# A helical minibinder against a Chryseobacterium arabinanase domain protein

A phenylalanine sits on one of the target's strands, its ring offering a greasy surface close to a positively charged lysine and arginine. Farther across the site lie a hydrophobic patch, a pair of acidic side chains and loops with accessible backbone. The target is an extracellular endo-alpha-(1->5)-L-arabinanase C-terminal domain-containing protein from the Chryseobacterium group, and the binder is a 63-residue minibinder that meets it mainly through its second and third helices. Every structure and outcome described here is a computational prediction, not a measurement.

Target sequence: MYFLNDEKISCSCLFFHLSIFSFSQITSSQIIGNWKVVKILNEIGNQDLANGFESAIFKFDNNFDFTLKSSNDNPLFSKIESMTKNTKWKIDSLKNKIRIGTKKDNYSTIFIEVEQKNERVIFHLIESDIKLEMMKL

Starting binder sequence: MTIEEINKKMKELRKDLNEEEKEAVDFAFLIYFASKDFENFTEKDFEKFEKKMEKFFKEVKEQ

In silico complex, binder last:
């Protein structure tokens, strides 16, 4: 909290600002488009889930519609596709997550933390602990 | 954990959510459970999910 010593508070404020700007803040223009899963980075216990994600495309429309589709036609992933039908996406207030859902569910269907290191982009599906290396098409 | 134990804990986790949020949490758990080794799903695994969901909905209410 800002209330102790002017010089200490000034250094803390500057450090705080540098920490905020050193985070990979995401913008809508960076996200809009089609994103292909290149590689699953963690172990997934269910093979149908893994197979679905390996062929999945995440689409973020410029009118904020979200679509998730996979070329792997299996019952588990078809349910995931169905649950994401007619969903929207938005960037959270801290600009470090994509929230997918509807106004009624408070955009709580899927939470994606986006990490960008050099040319690699990683989608961390927070609820499931699934990490996906992504490529923007 | 047994399915009965999971269902009991999920009911408590979901109790203050609206119906759409309940569906979202159930969906999130389906994916989480499928991502784990379901034959060795432990109470600690459930607690990790529970803490994530509680933190998220607390943040949503504060925004």
């Amino acid at each position: 909290m800002y209330f102790l010593n002017d010089e200490k508070i000034s250094c803390s404020c500057l450090f705080f600002h540098l920490s905020i700007f050193s985070f990979s803040q995401i913008t809508s223009s960076q996200i809009i488009g089609n994103w292909k899963v290149v590689k699953i980075l963690n172990e997934i216990g269910n093979q149908d889930l893994a197979n679905g994600f390996e062929s999945a495309i995440f689409k973020f429309d410029n009118n904020f519609d979200f679509t998730l589709k996979s070329s792997n036609d299996n019952p588990l992933f078809s349910k995931i596709e169905s649950m994401t039908k007619n969903t929207k996406w938005k960037i959270d207030s801290l600009k470090n997550k994509i929230r997918i859902g509807t106004k009624k569910d408070n955009y709580s269907t899927i939470f994606i933390e986006v990490e960008q290191k050099n040319e690699r982009v990683i989608f961390h599906l927070i609820e499931s602990d699934i990490k996906l290396e992504m490529m923007k098409l | 954990m047994t399915i009965e134990e999971i269902n009991k804990k999920m009911k408590e986790l979901r109790k203050d959510l609206n119906e759409e949020e309940k569906e979202a949490v159930d969906f999130a758990f389906l994916i989480y459970f499928a991502s784990k080794d379901f034959e060795n799903f432990t109470e600690k695994d459930f607690e990790k999910f529970e803490k994530k969901m509680e933190k998220f909905f607390k943040e949503v209410k504060e925004q």

Each trial makes one or more replacements in the running best and is compared with it. All replacements are in the binder, and the running best is initially the starting design.

## The ends of the contact helices

Trial 1 combines E20A+S35H+V60A. At one end of helix 2, binder Glu20 lies against the target's Lys104 and Asp105. At the other, Ser35 hydrogen-bonds to the target backbone at Gly45 and Ser128 and touches Ile130. Val60, on helix 3, rests on the target's Arg99 and Asn106.

The variant ranks worse. Ala20 keeps the same neighbors, Ala60 only grazes the target's Arg99, and His35 adds a hydrogen bond to the backbone of target Glu43 while pressing against Ile44 and Asp129. Crowding by the histidine ring is possible, but this trial cannot separate the replacements.

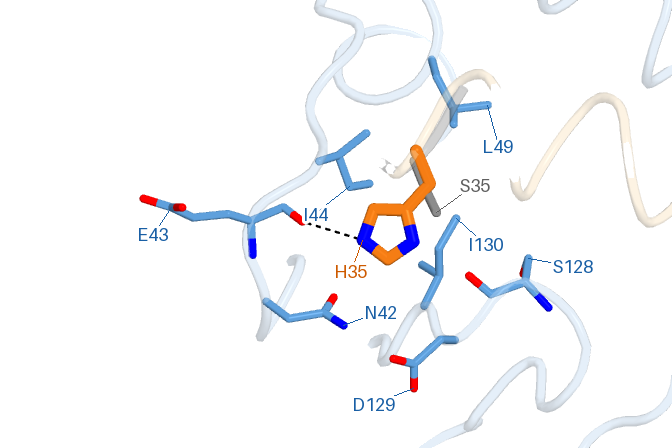
S35H near the target's Glu43, Ile44, Ser128, Asp129 and Ile130, with the old side chain gray, the new one orange and target residues blue. In every panel, a dashed line is a polar contact in that particular model; the text follows the consensus of the predictions, so the two can differ.

Trial 2 makes V60A alone, shortening the side chain that rests on the target's Arg99 and Asn106. Predicted affinity is essentially unchanged, and the starting design stays. Alanine hardly reaches either residue, so the valine's packing seems to contribute little, and its removal is unlikely to explain trial 1 by itself.

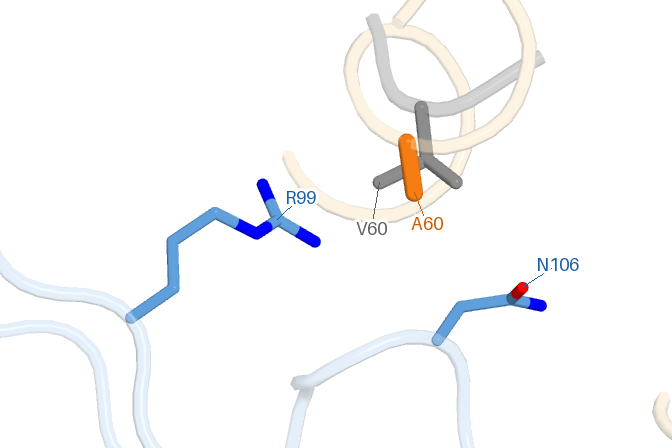
V60A beside the target's Arg99 and Asn106.

## The hydrophobic patch and its surroundings

Trial 3 is E21T+F27I+I31S. Binder Glu21 touches the target's Asp105 and hydrogen-bonds to Asn106. In the middle of helix 2, Phe27 packs against target Ile80, Met83 and Thr109, while Ile31 meets Leu49, Ile80 and Ser128.

This design ranks far worse, and no reliable binding arrangement is predicted. Shrinking one hydrophobic side chain and making its neighbor small and polar could leave the patch around the target's Ile80 poorly covered, although losing Glu21 may matter too.

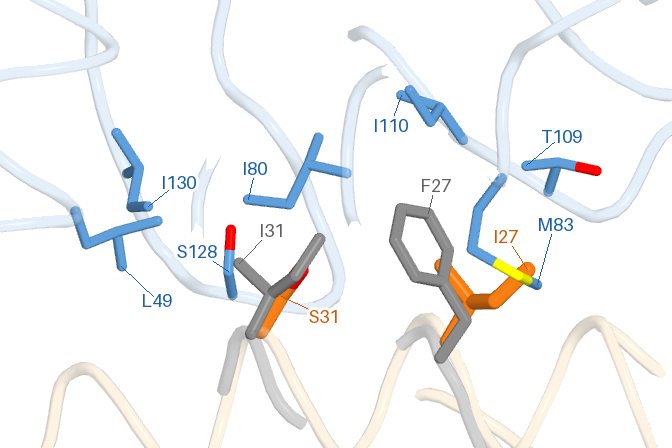
F27I and I31S, laid onto the earlier design's pose, near the target's Leu49, Ile80, Met83 and Thr109.

Trial 4 brings together N18Y+E20D+F56V. Binder Asn18, in the loop before helix 2, hydrogen-bonds to the backbone of target Lys104, and Glu20 lies against Lys104 and Asp105. On helix 3, Phe56 contacts the target's Arg99, Ser108 and Phe111.

Predicted affinity is lower. Tyr18 finds no lasting partner, and although Asp20 stays against the same loop, binder Glu21 loses the target's Asp105 and Asn106. Val56 touches target Phe111 and Glu127. A looser hold on the loop is a plausible cause, but the smaller residue at 56 may share responsibility.

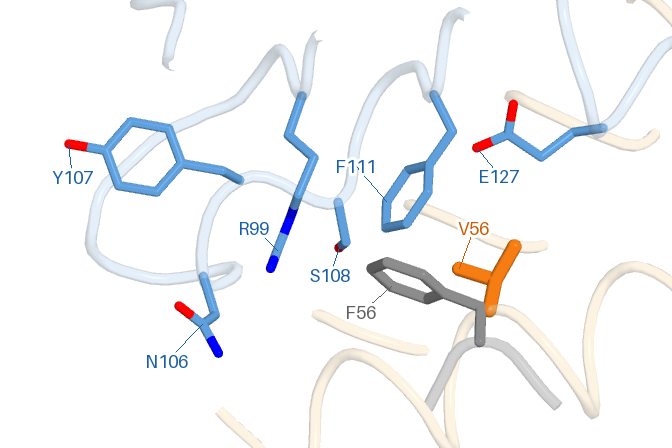
F56V among the target's Arg99, Ser108, Phe111 and Glu127.

In trial 5, F27E changes the ring that packs on the target's Ile80, Met83 and Thr109. The design ranks far worse, with no dependable placement on the target. Burying a carboxylate is costly because it must shed water, and this patch offers little to compensate. Together with trial 3, the result suggests that position 27 needs a large nonpolar side chain.

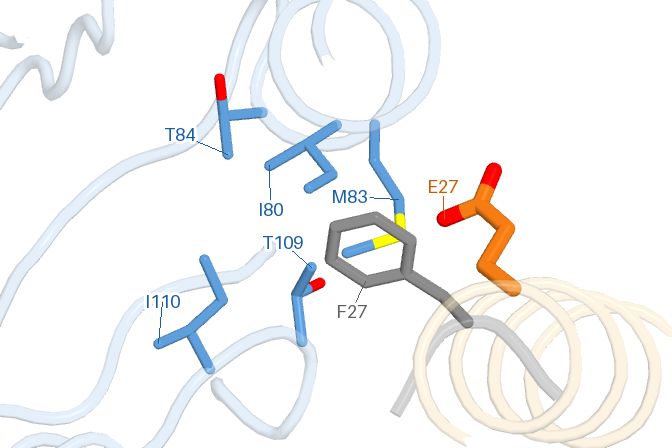
F27E beside the target's Ile80, Met83, Thr84, Thr109 and Ile110.

## The basic strand and the edges of helix 2

Trial 6 introduces A34L+F56E+V60A. Binder Ala34 makes a backbone-to-backbone hydrogen bond with the target's Asn46. Phe56 lies among target Arg99, Ser108 and Phe111, and Val60 touches Arg99 and Asn106.

Predicted affinity is far higher, and this variant becomes the running best. Leu34 keeps the backbone bond and adds packing against the target's Asn46 and Leu76, the latter no longer touched by binder Leu30. Glu56 forms salt bridges with target Lys97 and Arg99 while lying against Phe111 and Ile126. Unlike the patch in trial 5, this surface has positive partners for a carboxylate. Since V60A alone was neutral, the gain probably comes from Leu34, Glu56 or both.

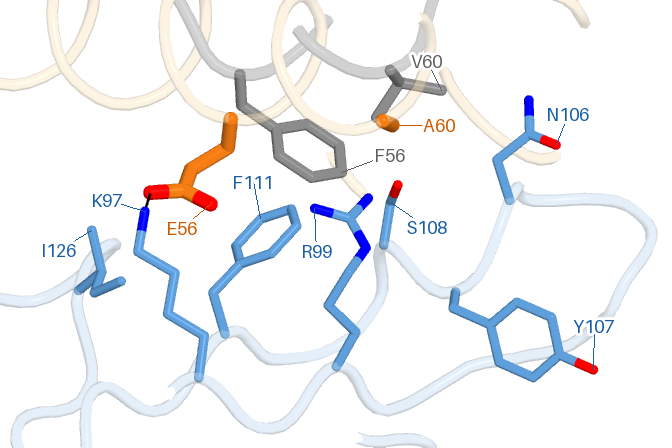
F56E and V60A near the target's Lys97, Arg99, Asn106, Phe111 and Ile126.

Trial 7, A28G, removes a methyl group on helix 2 that touches the target's Glu127. The design ranks better, so Gly28 is carried forward. Glycine only brushes Glu127, and a salt bridge from binder Lys36 to target Asp129 disappears, so the contacts do not explain the gain. Glycine usually destabilizes a helix, but the extra room may let this one sit more comfortably.

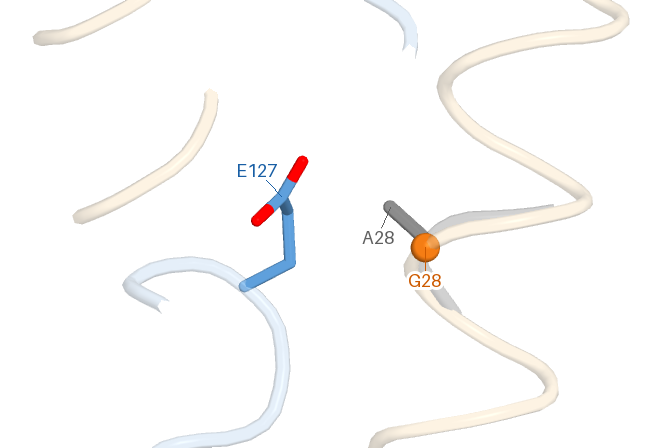
A28G next to the target's Glu127.

Trial 8 is Y32F+L34S+E56Q. In the running best, Tyr32 touches the target's Glu127 and Ser128, Leu34 packs on Asn46 and Leu76, and Glu56 forms a salt bridge with Lys97.

The combination ranks worse. Phe32 makes only faint contact, Ser34 retains the backbone bond but loses the packing, and Gln56 offers target Lys97 a neutral hydrogen bond in place of a charge pair. Each change thins an interaction, and any of them could contribute.

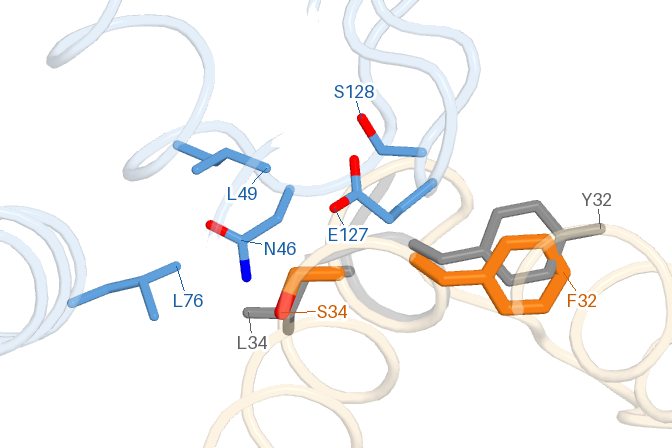
L34S and Y32F near the target's Asn46, Leu76, Glu127 and Ser128.

Trial 9 makes E56R, reversing the charge that pairs with the target's Lys97 beside Phe111 and Ile126. Predicted affinity is far lower. Arg56 turns to form a salt bridge with target Glu127 and a hydrogen bond to the Ser108 backbone. Meanwhile, binder Met53 loses Glu127, Lys52 loses its packing on Ile126, and Glu21 loses its bond to Asn106. The arginine is probably repelled by the basic strand and disturbs its neighbors in reaching another partner.

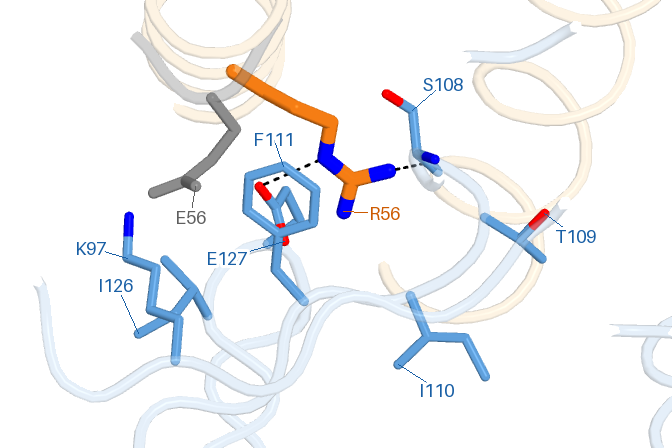
E56R among the target's Lys97, Ser108, Phe111, Ile126 and Glu127.

## The flanking loops and charged rim

Trial 10 combines E20T+A24S+A60V. Binder Glu20 lies against the target's Lys104 and Asp105, Ala24 sits on Ser108, and Ala60 just reaches Arg99, Asn106 and Ser108.

The variant ranks far worse. Ser24 gains a hydrogen bond to the backbone of target Thr109, and Val60 packs more fully, but Thr20 no longer touches Lys104. Binder Asn18 and Glu21 also lose their hold on that loop. As in trial 4, the start of helix 2 seems to have been dislodged, though no single replacement can be blamed.

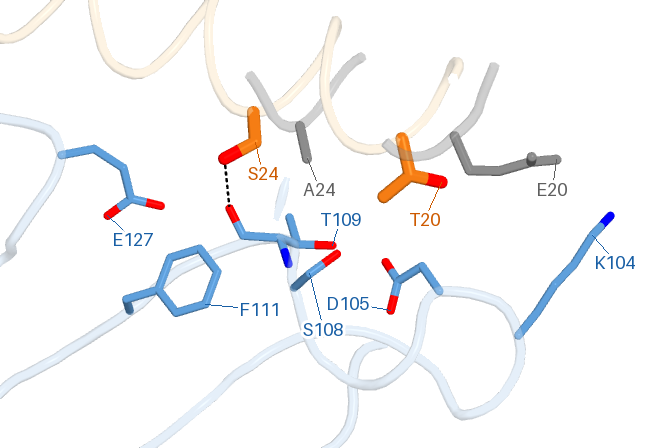
A24S and E20T near the target's Lys104, Asp105, Ser108 and Thr109.

Trial 11 is E20A+K52T+E62K. Binder Glu20 touches the target's Lys104 and Asp105, Lys52 packs on Ile126 and hydrogen-bonds to its backbone, and Glu62 has no stable target contact.

The design ranks about the same, and the running best is retained. Ala20 keeps both loop contacts, Thr52 keeps the packing without the hydrogen bond, and Lys62 remains unengaged. Binder Lys36 and Lys48 now pair with target Asp129, and Glu56 with Arg99, perhaps offsetting the lost bond. Position 20 apparently need not be charged.

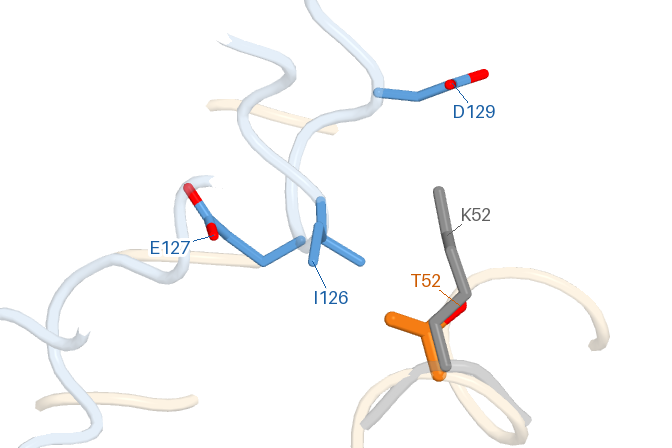
K52T beside the target's Ile126, Glu127 and Asp129.

Trial 12 makes Y32K+E59W+A60Q. Binder Tyr32 lies on the target's Glu127 and Ser128, Glu59 forms salt bridges with Lys95 and Lys97, and Ala60 lightly touches Arg99, Asn106 and Ser108.

Predicted affinity is lower. Lys32 gains a salt bridge with target Asp129 and Gln60 packs on Asn106, but Trp59 makes no consistent contact. Giving up the charge pairs at 59 is a likely cost, though the trial does not isolate it.

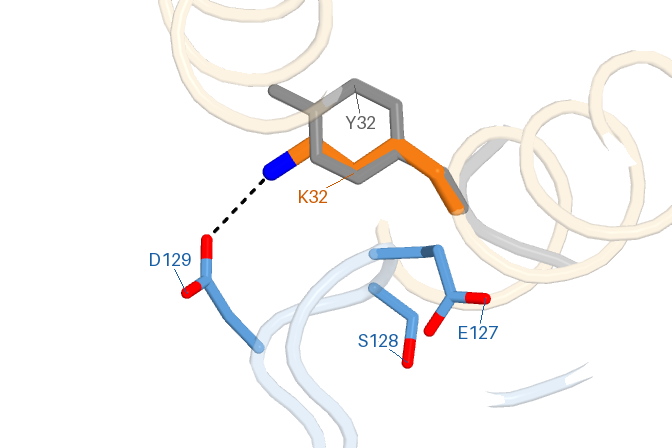
Y32K near the target's Glu127, Ser128 and Asp129.

Trial 13 makes S35H alone, replacing the serine that bonds to the target backbone at Gly45 and Ser128 and touches Ile130. It ranks worse. His35 keeps the Gly45 bond, exchanges the Ser128 bond for one to target Glu43, and adds packing on Ile44 and Asp129, while binder Leu34 loses its packing on Asn46. The histidine also lost in trial 1, where the Ser128 bond survived, so its bulk is a likelier explanation than that missing bond.

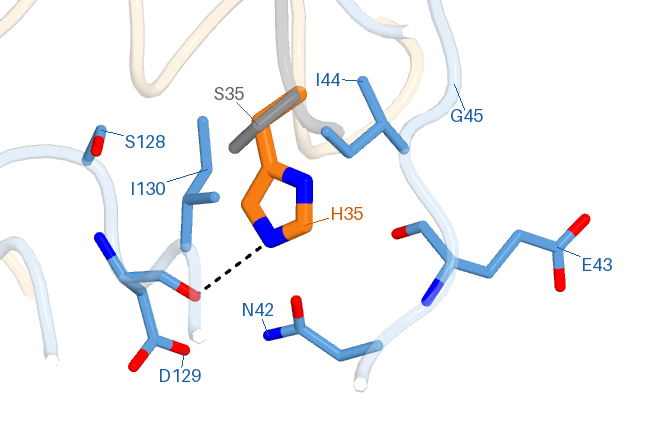
S35H among the target's Glu43, Ile44, Gly45, Ser128, Asp129 and Ile130.

In trial 14, E20W changes the side chain lying against the target's Lys104 and Asp105. Predicted affinity is far lower. Trp20 spreads over target Asp105, Asn106 and Ser108, and binder Asn18 and Glu21 lose their hydrogen bonds to the loop. Those bonds were also lost in the variants carrying Asp20 or Thr20, but survived with Ala20. What seems to matter is leaving the neighboring residues undisturbed.

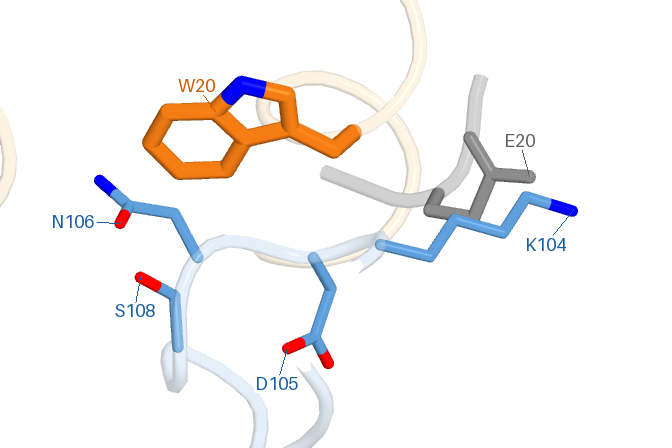
E20W beside the target's Lys104, Asp105, Asn106 and Ser108.

Trial 15, E59R, replaces the glutamate paired with the target's Lys95 and Lys97. The design ranks far worse and has no convincing predicted complex. Arginine would remove the salt bridges and bring positive charge toward the lysines. This fits the loss with Trp59, and the result at position 56, in suggesting that this face of helix 3 should be acidic.

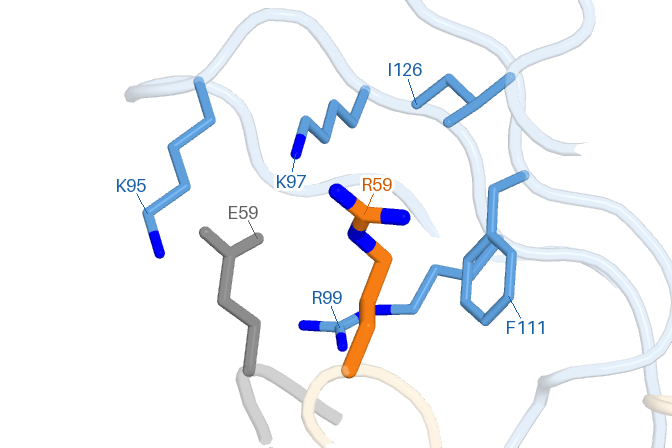
E59R, laid onto the earlier design's pose, near the target's Lys95, Lys97 and Arg99.

## The middle of helix 2 and the binder's tail

Trial 16 is I31L+K61R+Q63N. Binder Ile31 packs on the target's Leu49, Ile80 and Ser128, Lys61 grazes Asn106, and Gln63 hydrogen-bonds to Asp92 and touches Arg99.

The variant ranks better and becomes the running best. Leu31 packs only on target Ile80, Arg61 still grazes Asn106, and Asn63 keeps the Asp92 bond. Elsewhere, binder Phe57 gains contact with target Phe111, Ala60 settles on Arg99, and Lys36 pairs with Asp129. Leucine suits a helix better than isoleucine and may improve the seating, but the credit cannot be assigned among these conservative replacements.

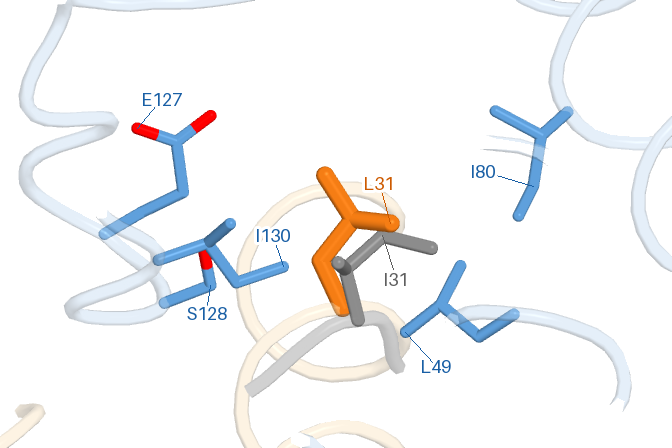
I31L near the target's Leu49, Ile80, Ser128 and Ile130.

## What the target asks of a binder

The best design overall comes from trial 16 and carries A28G+I31L+A34L+F56E+V60A+K61R+Q63N. It ranks far better than the starting design, and its interface is predicted with confidence.

Final binder sequence: MTIEEINKKMKELRKDLNEEEKEAVDFGFLLYFLSKDFENFTEKDFEKFEKKMEKEFKEAREN

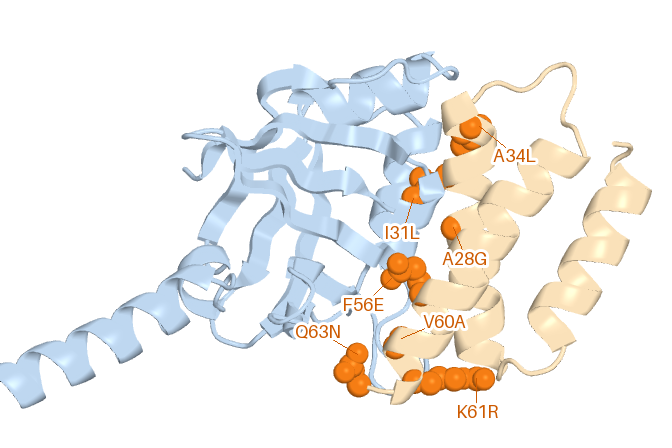
The final complex, with the target pale blue, the binder pale orange and side chains that differ from the start as orange spheres.

The predictions favor a nonpolar center on helix 2, with Phe27 covering the target's Ile80 and Met83 and leucines at 31 and 34 reaching Ile80 and Leu76. The support for both leucines comes from combined replacements. Close to the target's Glu127 and Ser128, small residues fare best: glycine at binder position 28 and serine at 35.

On helix 3, the predictions favor glutamates at 56 and 59, facing the target's Lys95 and Lys97, with alanine sufficient at 60. At the start of helix 2, they favor keeping the hydrogen bonds from binder Asn18 and Glu21 to the target's Lys104 loop, with glutamate or alanine at 20.

They disfavor a carboxylate at 27, positive charge at 56 or 59, and bulky rings at 20 or 35. On this target, a new contact often fails to raise predicted affinity when it comes at the expense of those its neighbors already make.